The target is the bacterial UPF0235 protein LEP1GSC192_0262.

Target sequence: MPGRSAVKIQIRVKPNSKKPSVTKGEDGVWVIAVKEPAIEGKANDAVVRAVAEEFGLAPSKVKILKGEKSKLKLLEVYD

Starting nanobody, numbered sequentially along the chain: QVQLQESGGGLVQAGGSLRLSCAASGNSRDLRRMGWYRQAPGKEREFVAAITRLGTTKYADSVKGRFTISRDNAKNTVYLQMNSLKPEDTAVYYCASGVGDYWGQGTQVTVSS

Backbone model:
Amino acid sequence: MPGRSAVKIQIRVKPNSKKPSVTKGEDGVWVIAVKEPAIEGKANDAVVRAVAEEFGLAPSKVKILKGEKSKLKLLEVYD
Amino acid sequence: QVQLQESGGGLVQAGGSLRLSCAASGNSRDLRRMGWYRQAPGKEREFVAAITRLGTTKYADSVKGRFTISRDNAKNTVYLQMNSLKPEDTAVYYCASGVGDYWGQGTQVTVSS
Repeated sequence: MPGRSAVKIQIRVKPNSKKPSVTKGEDGVWVIAVKEPAIEGKANDAVVRAVAEEFGLAPSKVKILKGEKSKLKLLEVYD
Repeated sequence: QVQLQESGGGLVQAGGSLRLSCAASGNSRDLRRMGWYRQAPGKEREFVAAITRLGTTKYADSVKGRFTISRDNAKNTVYLQMNSLKPEDTAVYYCASGVGDYWGQGTQVTVSS
């Protein structure tokens, strides 16, 4: 099989949200609200799961490429 | 539980265009990622294009620049605009949800030289 290219998406994380959601902002950046706090990777894990669900993929297919400690992140999805 | 119905296939000359439609119904979780696959005679079904609920697209290398996937979430309808068609694009085109978890019945596209 030929090598697979990954899809990259930019996201903005809103941690500590009472109502989790996945939406798209006016700039095309995904806005992901998660219940988890932005500590010890908890919000990051929730973001990975939320993105994987939107693609119908296992969480292992989603990686954070840039912005691991930032609310603005670049993710790679192996679709 | 998920129903997918393709339309828009037909016979077209090389260089021509067709627009496929896929009307979808079912649970919104099952309709998040939608896409198109195709199967030519004697070959395995292959990925063509996919689109997420928020509009992120992916294309097979063989169709990049010629095909455009889009969707209308209000109508639960996914489209495939196929331009610059080649005889090699001849196949039954299937609408799919998820990564192939649900399929439509298919619509035939035949590109003559």

All structures and effects described here are computed predictions, not measurements, and real binding may differ.

The first mutant, R53->I in the nanobody's CDR2, ranks far lower than the starting design, which stays the baseline. The arginine forms a salt bridge with E54 on a target helix and a hydrogen bond to the backbone of V22 on a target strand. Isoleucine's hydrocarbon side chain can do neither, which probably explains why the mutant cannot be placed reliably on the target.

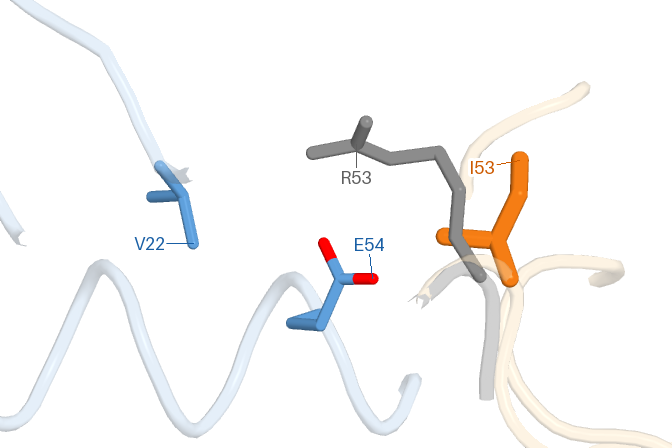
R53->I near target V22 and E54, with the old side chain in gray, the new one in orange and target residues in blue. Dashes in these pictures mark polar contacts in a single prediction; only those that persist from model to model count as bonds in the text.

R33->D, in CDR1, is predicted to be very damaging. In the baseline, R33 lies against target F55 and pairs with the negatively charged D79 at the end of the target chain. The mutant's binding mode is uncertain, but an aspartate here would be expected to repel D79 and offer F55 less surface.

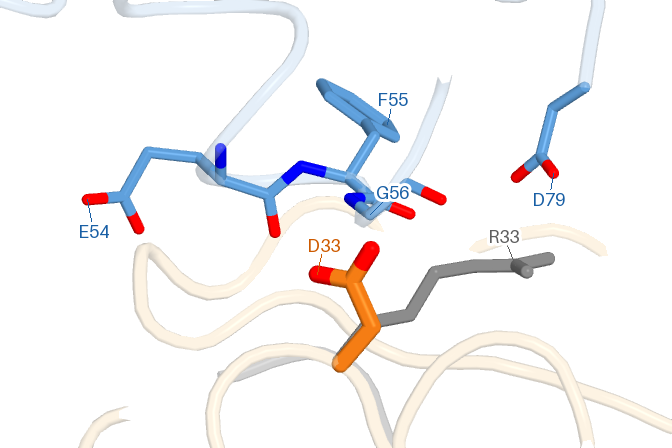
R33->D laid onto the earlier design's pose, with target E54, F55, G56 and D79.

The CDR2 replacement K58->H is predicted to be tolerated, with about the same rank as the baseline. Lysine touches target V7 and D79 and donates a hydrogen bond to the D79 backbone. Histidine gives up D79, keeps V7 and picks up target S5, so the gain may offset the loss. The baseline keeps K58.

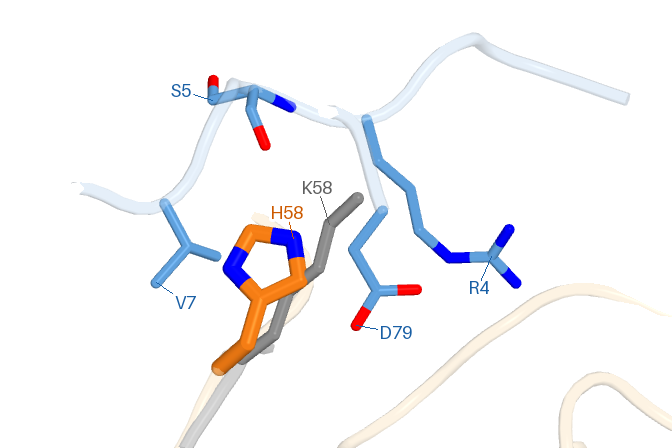
K58->H with target R4, S5, V7 and D79.

With R32->K in CDR1, the nanobody is predicted to bind more tightly. Both side chains rest against the target's helical glutamates E53 and E54 and form salt bridges with them, as suits a positive charge beside an acidic patch. The contacts are unchanged and do not explain the gain. K32 is carried into the new baseline.

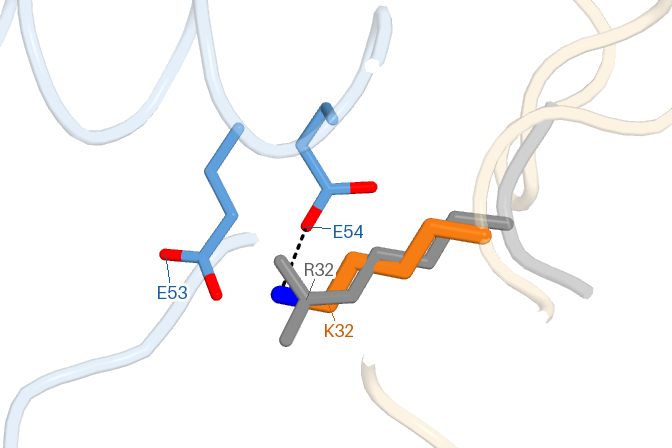
R32->K with target E53 and E54.

The R53->F mutant ranks lower than this baseline. The arginine's links to target V22 and E54 disappear, and nanobody K32 loses its salt bridge to target E53. Target E54 instead forms hydrogen bonds with the backbones of nanobody F53 and L54, and with nanobody T52, which also rests against it. These new interactions may partly make up for the missing charge, but R53 stays.

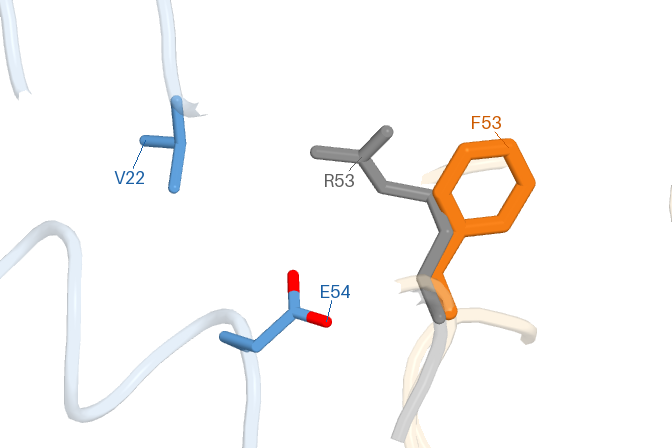
R53->F with target V22 and E54.

R33->W is predicted to bind much more weakly. Tryptophan still touches target F55 but cannot form a salt bridge with D79, and the nanobody shifts on the target. Its R29 loses a salt bridge to target E53, its K32 no longer lies against E53, and its T56 leaves target F55 and gains a hydrogen bond to target W30. Together with the aspartate result, this suggests that position 33 needs its positive charge as well as contact with F55.

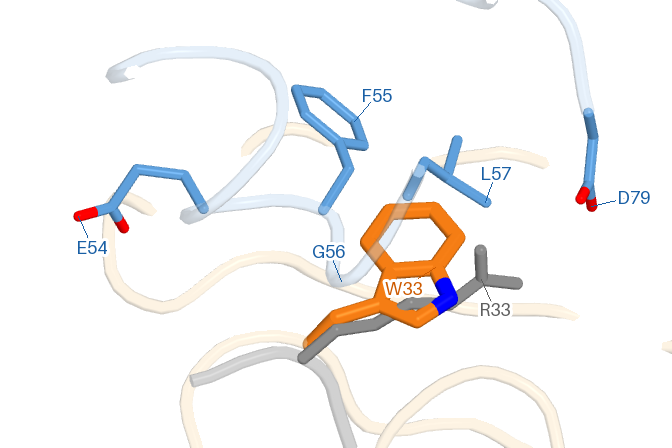
R33->W with target E54, F55, G56, L57 and D79.

Predicted binding is far worse with R53->P, and no dependable binding mode emerges. Proline has no side-chain charge or hydrogen bond donor to take over the arginine's interactions with target E54 and V22. Its ring also restricts the backbone, which could distort CDR2.

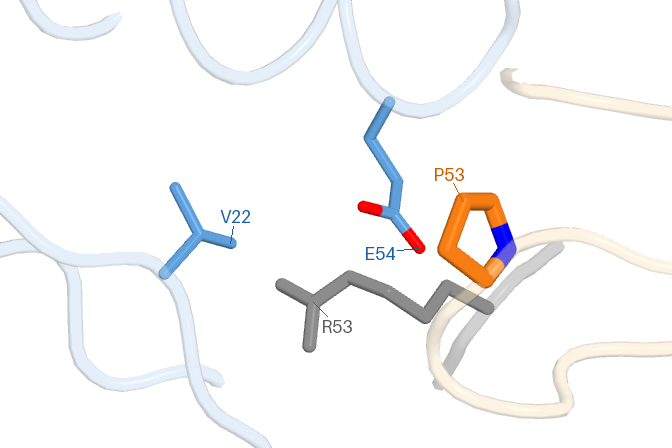
R53->P with target V22 and E54.

T56->V, in CDR2, is predicted to be advantageous. The threonine sits against target F55, and valine keeps that contact with a similar shape, exchanging a hydroxyl for a methyl group. A fully nonpolar side chain plausibly suits the aromatic ring better. Nanobody K58 also gains a salt bridge with target D79, which may contribute. The baseline now carries K32 and V56.

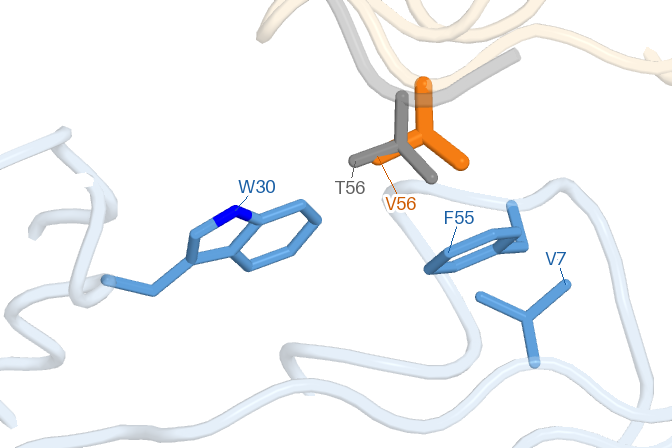
T56->V with target V7, W30 and F55.

The R53->T mutant ranks far below the baseline, and its position on the target is uncertain. Threonine can donate a hydrogen bond, but it is neutral and probably too short to connect target V22 and E54 as arginine does.

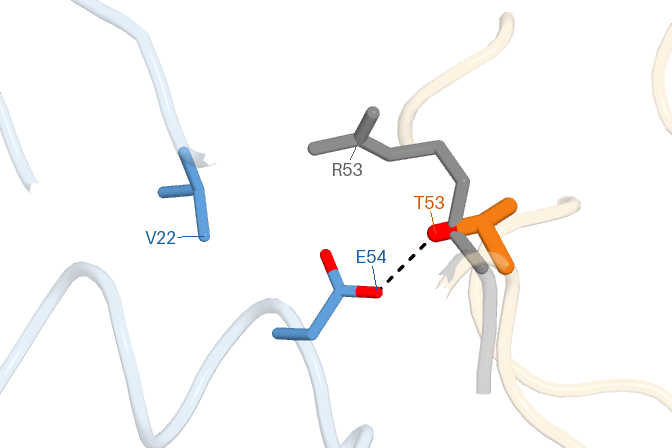
R53->T with target V22 and E54.

R53->V is likewise predicted to bind far worse, again without a trustworthy model of the complex. Valine offers neither a charge for target E54 nor a side-chain donor for the V22 backbone. The exchange of hydroxyl for methyl that helps at position 56 does nothing to rescue this position, presumably because the partners here are polar.

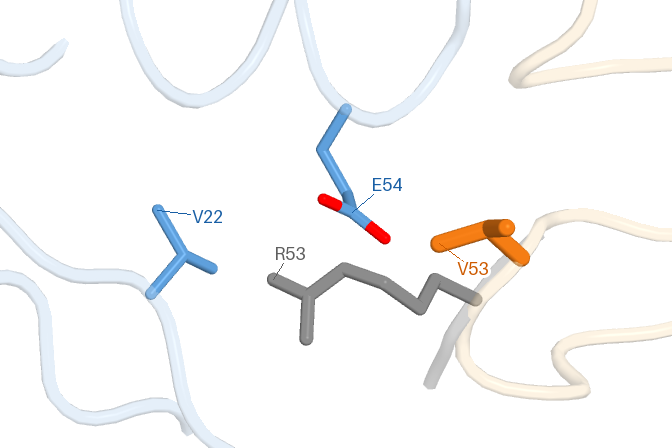
R53->V with target V22 and E54.

Making the replacement L54->I in CDR2 is predicted to weaken binding greatly. Leucine lies against target strand residues V22, T23, K24 and W30, and its backbone forms a hydrogen bond to K24. Isoleucine touches the same residues and also target E54, but its backbone bonds to E54 instead of K24. Nanobody K32 meanwhile loses its close packing against E54. Branching next to the backbone may change how the loop sits, costing it the attachment to the strand.

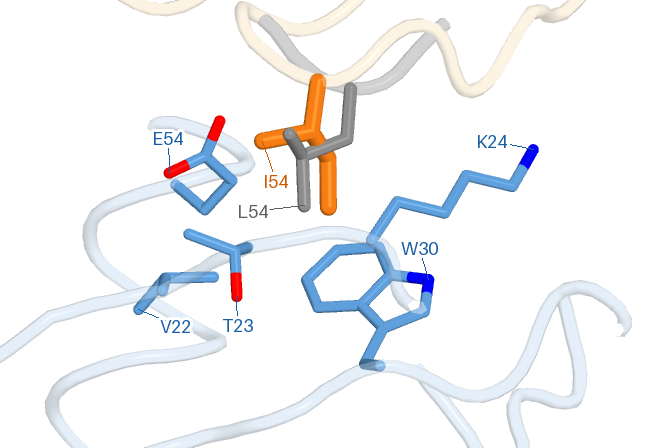
L54->I with target V22, T23, K24, W30 and E54.

The T52->I mutant, also in CDR2, ranks higher. Threonine touches only target F55, whereas isoleucine reaches W30, E54 and F55. The larger nonpolar side chain probably fills the space by the aromatic residues more completely. Nanobody R29 also settles against target E53, while the contacts of nanobody L54 with target T23 and nanobody V99 with target G56 are lost. I52 joins K32 and V56 in the baseline.

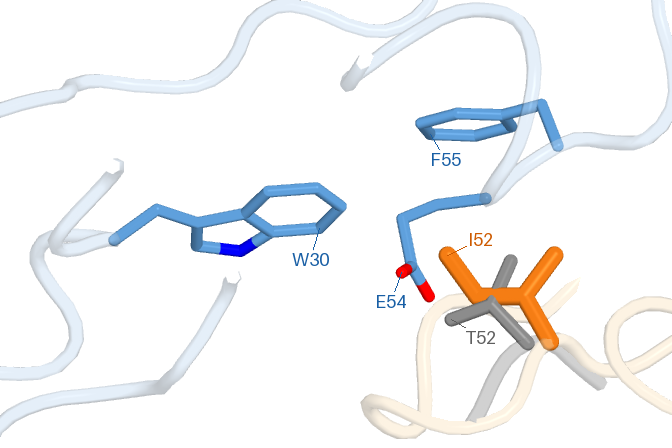
T52->I with target W30, E54 and F55.

L54->F is predicted to bind more weakly. In the current baseline, leucine touches target W30 and makes its backbone hydrogen bond to K24. Phenylalanine keeps that bond and spreads across target V22, T23, K24, W30 and E54, and nanobody R33 gains contact with target G56. However, nanobody I52 loses contact with E54. The ring may crowd its neighbours, so touching more of the target need not mean a better fit.

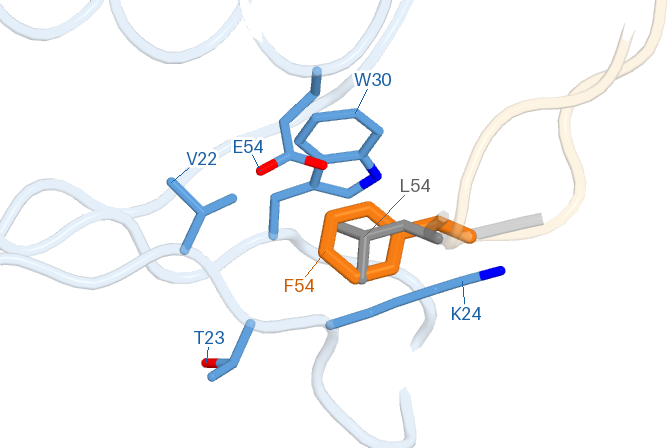
L54->F with target V22, T23, K24, W30 and E54.

The L54->Y mutant ranks far lower than the baseline. Tyrosine touches target T23, K24, W30 and E54 and forms a hydrogen bond to the V22 backbone, but the backbone bond to K24 is gone. Nanobody R53 loses its own bond to V22, apparently displaced by the tyrosine. Nanobody R33 again gains target G56, while I52 loses contact with target E54 and K58 loses its salt bridge to target D79. Both isoleucine and tyrosine lack the K24 bond and carry a larger penalty than phenylalanine, which suggests that this bond matters.

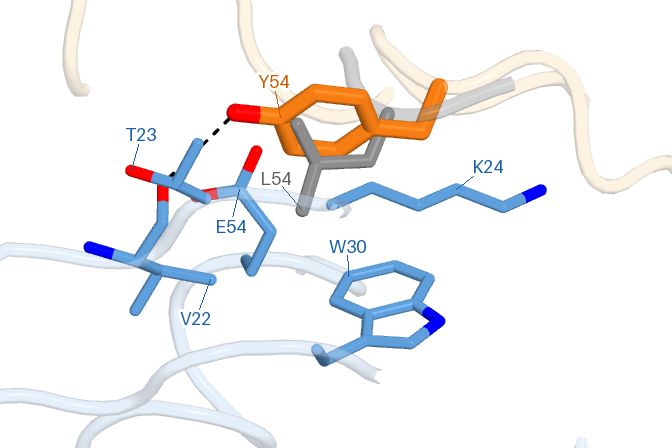
L54->Y with target V22, T23, K24, W30 and E54.

I52->N is predicted to be highly damaging. Of the isoleucine's target partners, asparagine keeps E54 and loses both W30 and F55. Nanobody R29 also stops resting against target E53. A polar amide seems a poor match for the aromatic surface, in line with the gain from threonine to isoleucine.

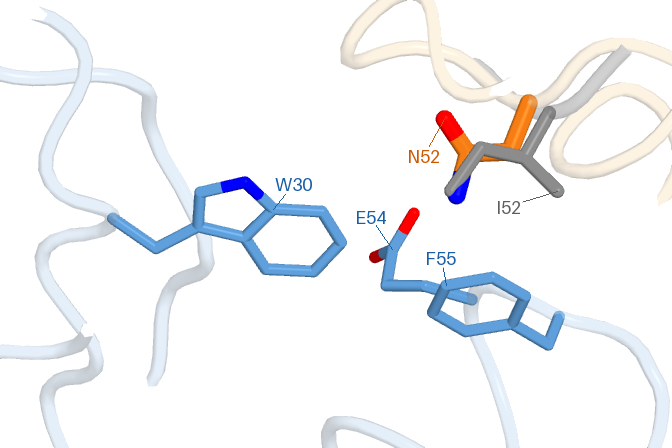
I52->N with target W30, E54 and F55.

With R53->N, predicted binding is much weaker. Asparagine only grazes target E54, and both the salt bridge and the hydrogen bond to the V22 backbone are absent. As with threonine, being polar appears insufficient without the arginine's length and charge.

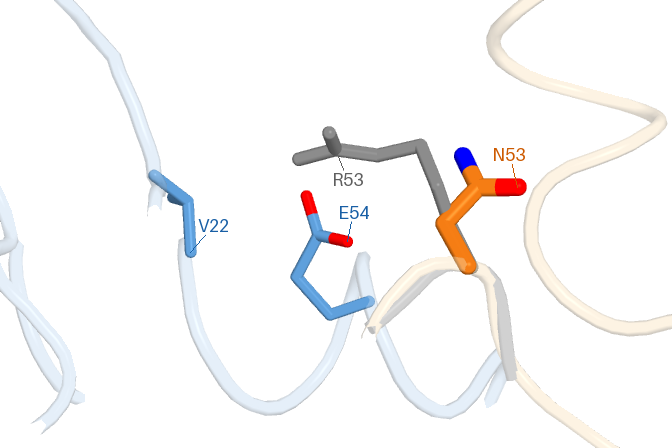
R53->N with target V22 and E54.

R53->D ranks far lower, and the prediction cannot settle on how the mutant binds. Aspartate cannot donate the arginine's hydrogen bond to target V22, and its negative charge would be expected to repel target E54. The baseline keeps R53.

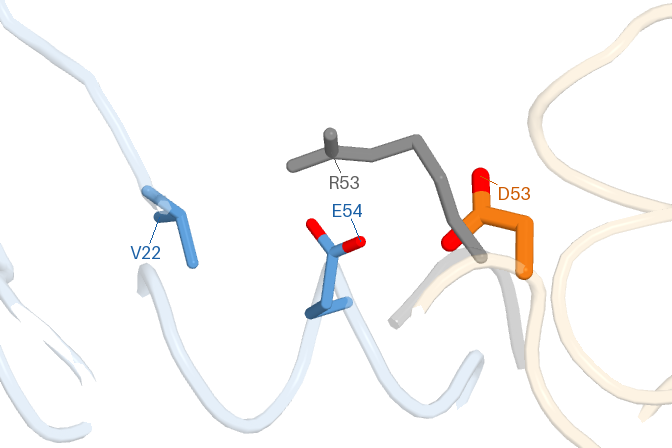
R53->D with target V22 and E54.

The best design overall combines R32->K, T52->I and T56->V. It ranks far higher than the starting nanobody, and its interface is predicted with confidence.

Final sequence: QVQLQESGGGLVQAGGSLRLSCAASGNSRDLKRMGWYRQAPGKEREFVAAIIRLGVTKYADSVKGRFTISRDNAKNTVYLQMNSLKPEDTAVYYCASGVGDYWGQGTQVTVSS

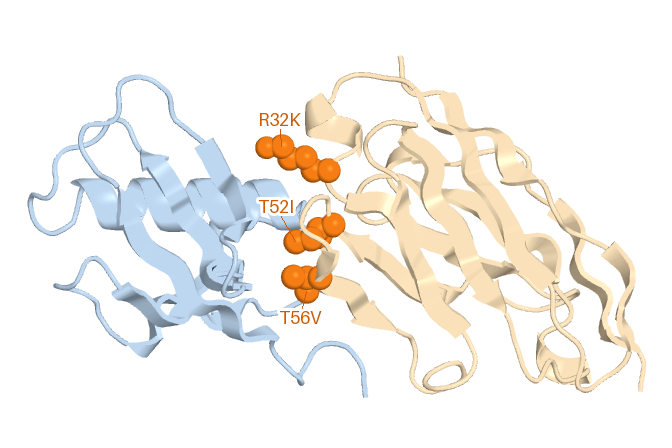
The whole final complex, with the target in pale blue, the nanobody in pale orange and the side chains that differ from the start as orange spheres.

Against this target, the predictions favor positive charges facing the acidic residues and well-fitted nonpolar side chains on the aromatic ones. In CDR1, R29 pairs with target E53, and K32, preferred to arginine, pairs with both E53 and E54. Nanobody R33 pairs with target D79 while lying against F55 and bonding to its backbone. In CDR2, R53 links target E54 to the V22 backbone and outranks every replacement tried. Position 58 looks more permissive: lysine engages target D79 in the final design, but histidine does about as well in the starting one.

The favored nonpolar residues are all aliphatic: isoleucine at nanobody position 52 against target W30 and F55, valine at 56 against F55, and leucine at 54 against W30, with its backbone bonded to target K24. The predictions argue against removing or reversing the charge at nanobody positions 33 and 53, against polar side chains at 52 and 56, and against isoleucine or the aromatic rings tried at 54, which add contacts but disturb neighbouring ones.